# Mutations in a minibinder against an Enterococcus BlaI/MecI/CopY family regulator

A helical surface that mixes aromatic and aliphatic side chains with charged ones poses a chemical problem: a binder must cover the nonpolar groups without burying unpaired charges. The target here, a BlaI/MecI/CopY family transcriptional regulator from Enterococcus, presented such a surface to a 90-residue minibinder.

Target sequence: MFNLSKAEYEVLFYFYDSNKSLTKSDLLEIVPSLNKNTVAVVIRNLLEKGYLEIADIRYSKKVLARAYSPCMSILEFLENGYGEAIVEKLVKHAINTFEDPQELKGLLDRISEKKHFIKNSI

Starting binder sequence: DLAMIIYLLSAQIVREMLGGEKELLKVLRDFIRNADPDDPLKSVAALKRHIRRLIRKEKDPKKRKALKLILGTIEILREEGKEKAEEEEQ

Folding the sequences together gives this model.
Amino acid sequence: MFNLSKAEYEVLFYFYDSNKSLTKSDLLEIVPSLNKNTVAVVIRNLLEKGYLEIADIRYSKKVLARAYSPCMSILEFLENGYGEAIVEKLVKHAINTFEDPQELKGLLDRISEKKHFIKNSI
Amino acid sequence: DLAMIIYLLSAQIVREMLGGEKELLKVLRDFIRNADPDDPLKSVAALKRHIRRLIRKEKDPKKRKALKLILGTIEILREEGKEKAEEEEQ
Repeated sequence: MFNLSKAEYEVLFYFYDSNKSLTKSDLLEIVPSLNKNTVAVVIRNLLEKGYLEIADIRYSKKVLARAYSPCMSILEFLENGYGEAIVEKLVKHAINTFEDPQELKGLLDRISEKKHFIKNSI
Repeated sequence: DLAMIIYLLSAQIVREMLGGEKELLKVLRDFIRNADPDDPLKSVAALKRHIRRLIRKEKDPKKRKALKLILGTIEILREEGKEKAEEEEQ
């Protein structure tokens, strides 16, 4: 386990899949089956654990609301849960698949560095 | 969750290599929607077989390369998930 509950995984999944910041209202529109009270608790827990950050403040249903985004790339998330060895295996496979190392490096940089998410550094 | 990670990495490969090609993203989305929470490895195996079929039929070298990268990603993550489950039982 990544030390995350099933609900925490599910919510974090939608943040990664959306490829943009989401308010709580945005998330509930994407997945109406989510419990409103559970989502609020889960977002708070993900903020405290360092998986989400506040990315923006915008209008949602005529009130200002916080928008959240992942703090880390999907590769960083994978490394935290499965360890460095799995990332090495994935990179080795990618090297074997590509003929041009510079094309591969470009792809890996984009995947490991999320320009569509707010980075954790200042 | 193994299925979610497979989806997220594979979808990102499609976005970065294939411009977010809609048919392949739909295949991945159907996979994650239909993944059995009690036995995700069955759904992963089915996705792996489907990707192999797409590779055999695909003529575009760029799309074949992306599909091969996705297939290997699935295989690596599936094997790591099986190893962690076995270690926890022992």

All structures, and all gains or losses in binding, were computed rather than measured. Each variant was built on and compared with the baseline, the best design up to that point. Mutations always refer to the binder.

## L8I/R29E/K84Q

L8I/R29E/K84Q was predicted to impair binding. In binder helix 1, L8 had rested against target F13, Y16, D17 and I74, whereas isoleucine kept only F13 and I74. R29E removed a salt bridge from helix 2 to target D17, and Q84 in helix 4 only grazed target Y82, where lysine had packed. Weaker engagement around target D17 may have contributed. The starting design remained the baseline.

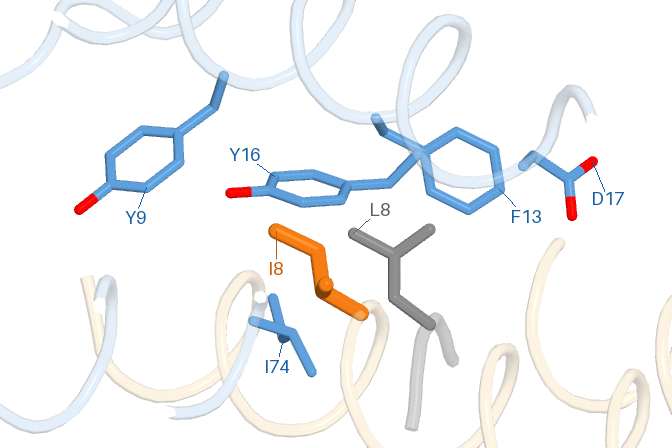
L8I near target Y9, F13, Y16, D17 and I74, with the old side chain gray, the new one orange and target residues blue. Only one of the repeated predictions is pictured each time, with dashes for its possible hydrogen bonds; only those that persist from model to model count as bonds in the text.

## K68Y/G72H/K84L

The K68Y/G72H/K84L variant was classified as reducing predicted affinity. In binder helix 4, H72 gained a hydrogen bond to target H93, and L84 reached target M1 as well as Y82. However, binder positions 68 and 69 lost their backbone hydrogen bonds to target H93, and binder I76 left target I86. A side chain in place of glycine may have shifted the helix.

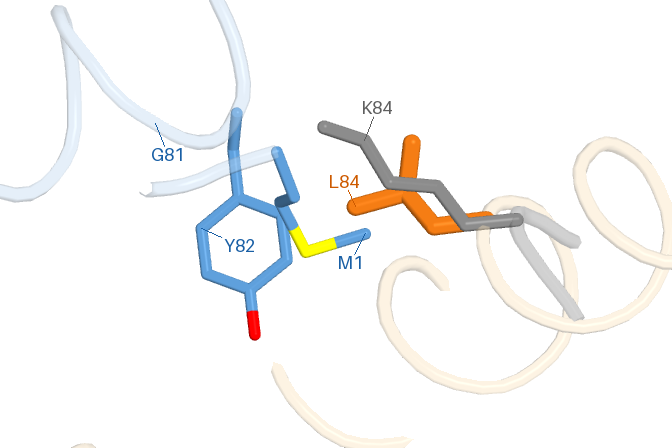
K84L beside target M1, G81 and Y82.

## D1S/T73V/K84E

With D1S/T73V/K84E, predicted binding improved over the baseline. Binder V73 met target L90 as threonine had, but with a methyl replacing the hydroxyl, plausibly a better match for leucine. Binder S1 stayed peripheral and E84 remained against target Y82. Elsewhere, binder M4 gained target F77, while L69 lost its backbone hydrogen bond to target H93. No mutation could be credited alone, and all three entered the new baseline.

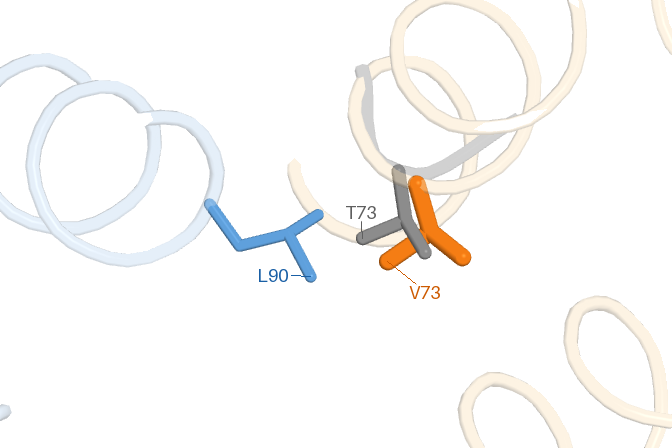
T73V beside target L90.

## L9E/E16A/I32L

L9E/E16A/I32L was predicted to impair binding severely, and no reliable complex emerged. In the baseline, binder L9 lay against target I74 and L75, E16 formed salt bridges with target R110 and K115, and I32 contacted target F13. Placing a carboxylate on a nonpolar patch while deleting ion pairs was a plausible cause.

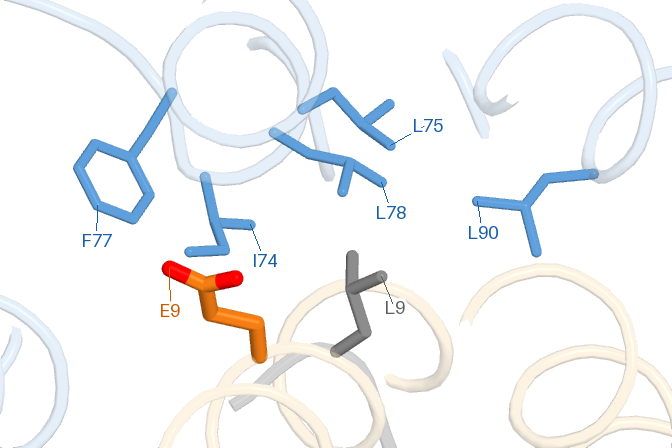
L9E, overlaid on the earlier design's pose, with target I74, L75, F77, L78 and L90.

## S1M/I32R/V73I

The calculations classed S1M/I32R/V73I as affinity-reducing. The binder's N-terminal methionine reached target F2, Y9 and F13, and I73 retained target L90. Yet R32 gave up isoleucine's contact with target F13, binder Y7 also lost that ring, and binder M4 lost target Y9 and F77. The new packing apparently did not make up for these losses.

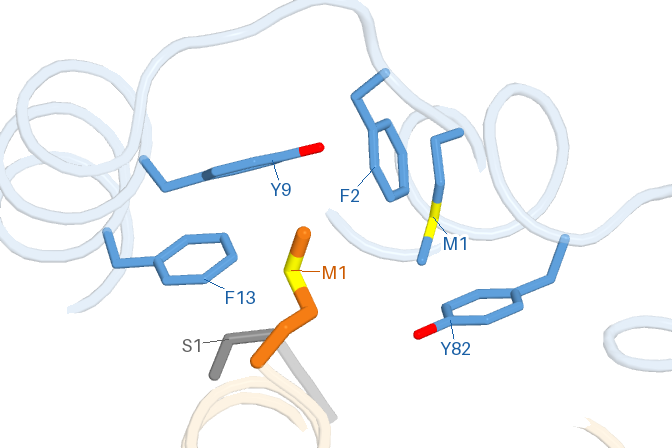
S1M near target M1, F2, Y9, F13 and Y82.

## S1L/E16L/E84F

With S1L/E16L/E84F, modelled binding deteriorated sharply against the baseline. Binder L16 still contacted target L107 and R110 but could not form salt bridges with R110 and K115, and binder Q12 lost target I111. These losses may have outweighed new contacts from binder L1 to target Y9, from F84 to target M1, and from E80, by a salt bridge, to target K89.

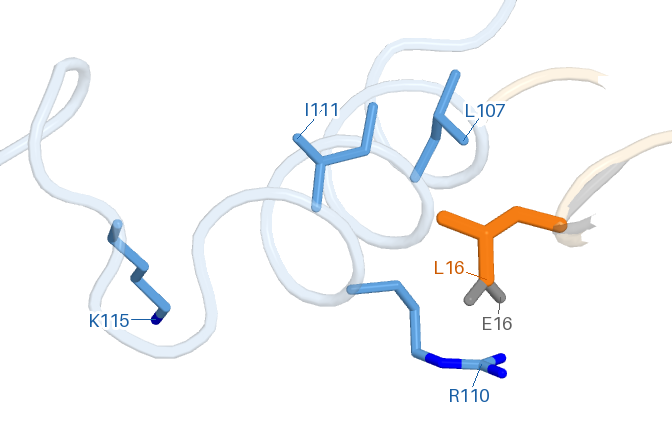
E16L among target L107, R110, I111 and K115.

## Q12I/G72T/E83N

For Q12I/G72T/E83N, the prediction was a large impairment. Binder I12 kept target I111, and position 83 had no stable contact before or after. Binder T72 pressed against target H93, while K68 lost its backbone hydrogen bond to that histidine and L9 lost target L75. As with G72H, added bulk may have disturbed the seating of helix 4.

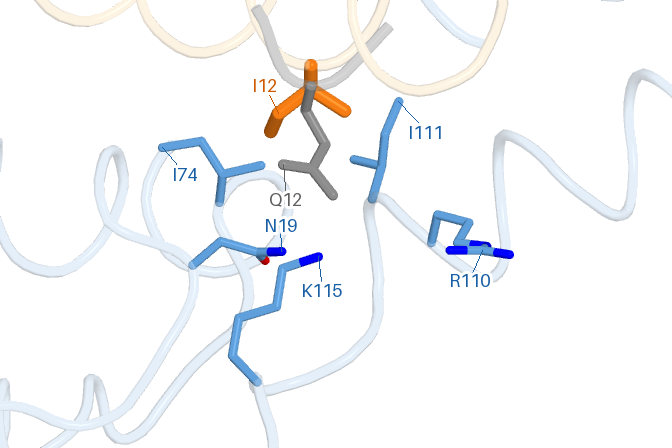
Q12I near target N19, I74, R110, I111 and K115.

## Y7V/I13M/I76M

The Y7V/I13M/I76M variant was classified as strongly reducing predicted affinity. Its binding mode was uncertain, leaving only the former contacts as a guide. Valine could not reproduce the side-chain hydrogen bonding of binder Y7, which had bonded to target D17 and packed against F13. Binder I76 had sat among target I86, K89 and L90, whereas I13 had only brushed target I111.

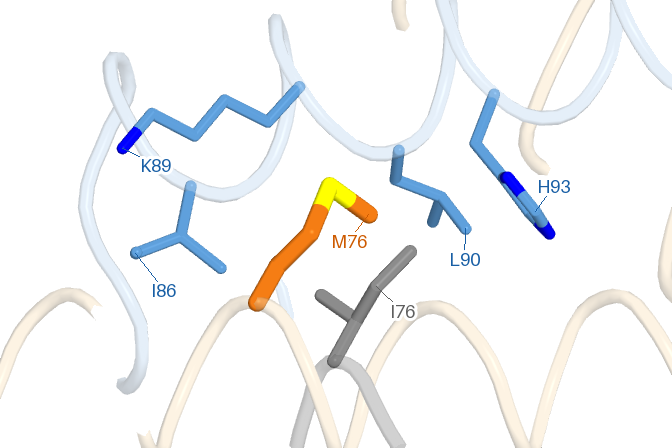
I76M with target I86, K89, L90 and H93.

## L8I/I76F/E80Y

With L8I/I76F/E80Y, predicted binding fell far below the baseline. This time binder I8 retained all of leucine's partners, while F76 added target H93 and Y80 added target Y82. However, binder V73 lost target L90 and M4 lost target F77. The larger rings may have prevented a close fit nearby.

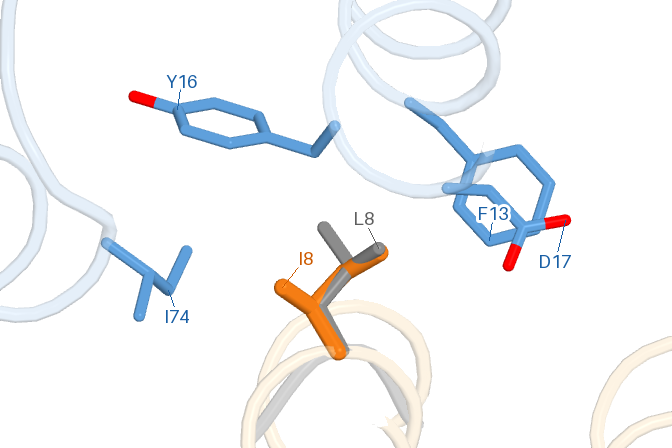
L8I beside target F13, Y16, D17 and I74.

## S1M/K68R/L69A

S1M/K68R/L69A was expected to impair binding greatly. Binder A69 contacted target T97 and made a backbone hydrogen bond to H93, which position 68 no longer did, but it lacked leucine's packing against target A94 and F98. Binder M1 reached target F2 and Y9, and helix 1 both gained and lost contacts. Reduced nonpolar coverage around target F98 was one possible cause.

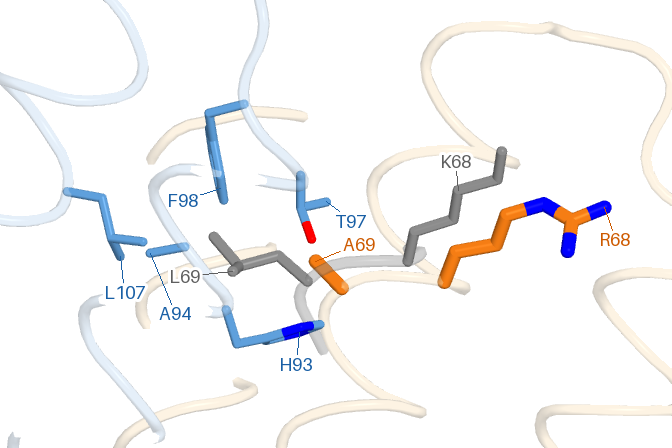
L69A and K68R near target H93, A94, T97, F98 and L107.

## L9R/R15L/K68R

Modelling classed L9R/R15L/K68R as strongly affinity-reducing and could not place the variant reliably. R15L removed a charge that had paired with target D17, and K68R altered a residue whose backbone had bonded to target H93. L9R, like L9E, introduced charge where leucine had met target I74 and L75, suggesting that neither sign suited this patch.

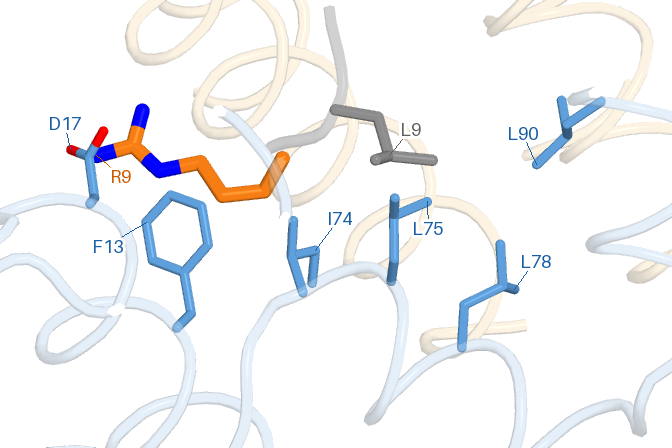
L9R, overlaid on the earlier design's pose, with target F13, D17, I74, L75, L78 and L90.

## K65R/I76N/E84N

With K65R/I76N/E84N, computed binding deteriorated greatly, and no dependable pose was found. Binder K65 had contacted target F98 and E103, and E84 had lain against target Y82. I76N put a polar amide where isoleucine had met target I86 and L90, a likely but unisolated cost.

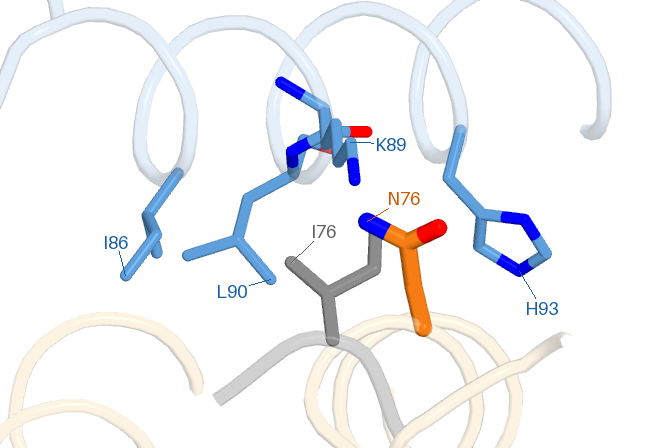
I76N with target I86, K89, L90 and H93.

## R15K/K65S/I76V

R15K/K65S/I76V brought a large predicted impairment and left the bound arrangement unresolved. R15K preserved the charge that had paired with target D17, K65S removed the partner of target E103, and I76V shortened the side chain facing target I86 and L90. Small losses may have accumulated, but the former contacts did not explain so large an effect.

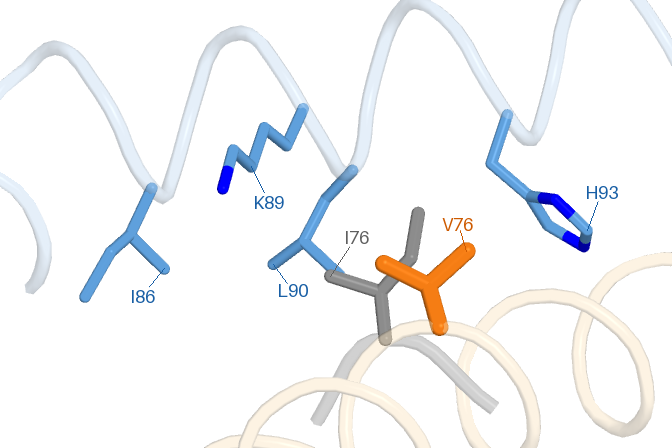
I76V with target I86, K89, L90 and H93.

## L8M/L69T/E80L

The L8M/L69T/E80L variant was predicted to be strongly affinity-reducing and yielded no trustworthy complex. L8M placed a more flexible chain at the position facing target F13 and Y16, and E80L removed a charge beside target I86. L69T, like L69A, shortened the residue that had covered target A94 and F98, possibly weakening that packing.

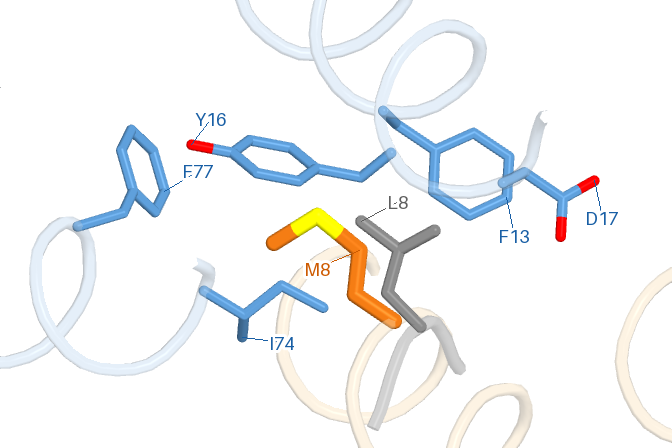
L8M with target F13, Y16, D17, I74 and F77.

## E16W/G72Y/E80M

With E16W/G72Y/E80M, predicted binding deteriorated steeply. Binder W16 spread across target E103, G106, L107 and R110, Y72 met target L90 and H93, and M80 added target Y82. The salt bridges of binder E16 disappeared, as did the backbone hydrogen bond from K68 to target H93. Broader packing apparently could not replace these polar interactions.

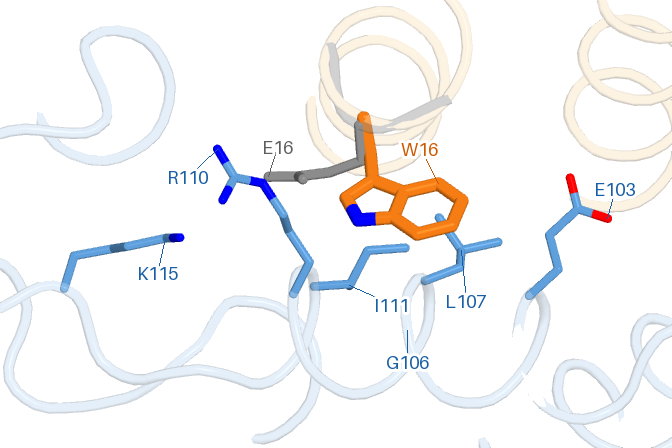
E16W near target E103, G106, L107, R110, I111 and K115.

## L2I/K65T/E80Q

L2I/K65T/E80Q was predicted to improve binding. Binder I2 packed against target Y82, which leucine had only skimmed. Binder Q80 also reached that ring while retaining target I86, and E84 gained a hydrogen bond to the same tyrosine. Binder T65 kept target F98 but lost the salt bridge to E103, while binder K68 and L69 gained target T97. Better enclosure of target Y82 and closer packing at T97 may have explained the joint gain. All three mutations were retained.

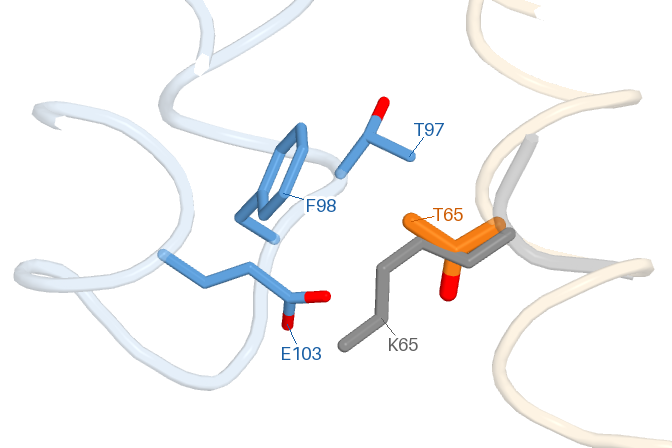
K65T beside target T97, F98 and E103.

## The resulting design

The best design combined D1S/T73V/K84E with L2I/K65T/E80Q. It was predicted to bind far better than the starting design, and its interface was modelled with confidence.

Final binder sequence: SIAMIIYLLSAQIVREMLGGEKELLKVLRDFIRNADPDDPLKSVAALKRHIRRLIRKEKDPKKRTALKLILGVIEILREQGKEEAEEEEQ

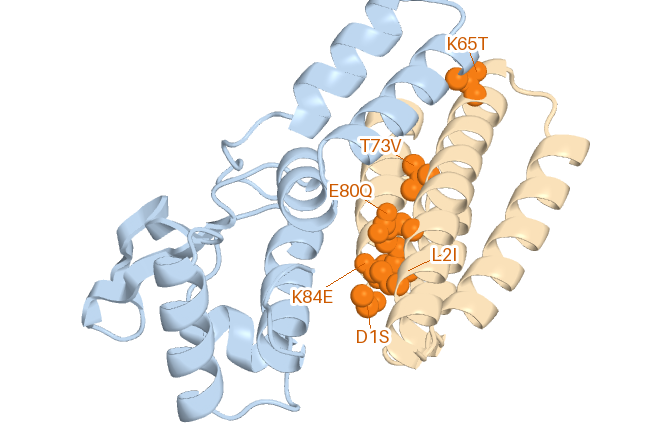
The final complex, with the target pale blue, the binder pale orange and side chains that differ from the start as orange spheres.

## What the predictions favored

The predictions favored a nonpolar core carried by binder helices 1 and 4. M4, Y7 and L8, assisted by I32 from helix 2, covered the region around target F13. Binder L9 met target I74 and L75, L69 met target A94 and F98, and V73, I76 and L77 covered the patch around target I86 and L90. Polar anchors joined binder Y7 to target D17, E16 to target R110, and the K68 backbone to target H93. Around target Y82, the preferred combination was nonpolar I2 and I5 with polar Q80 and E84.

Because mutations came in groups, preferences at single positions remained inferences. On the binder, the predictions argued against charge at position 9, loss of the acid at 16, shorter side chains at 69, anything larger than glycine at 72, and hydrophobic or aromatic replacements at 80 and 84. They favored keeping leucine at 8 and isoleucine at 76, where even conservative substitutions appeared only in poorer variants.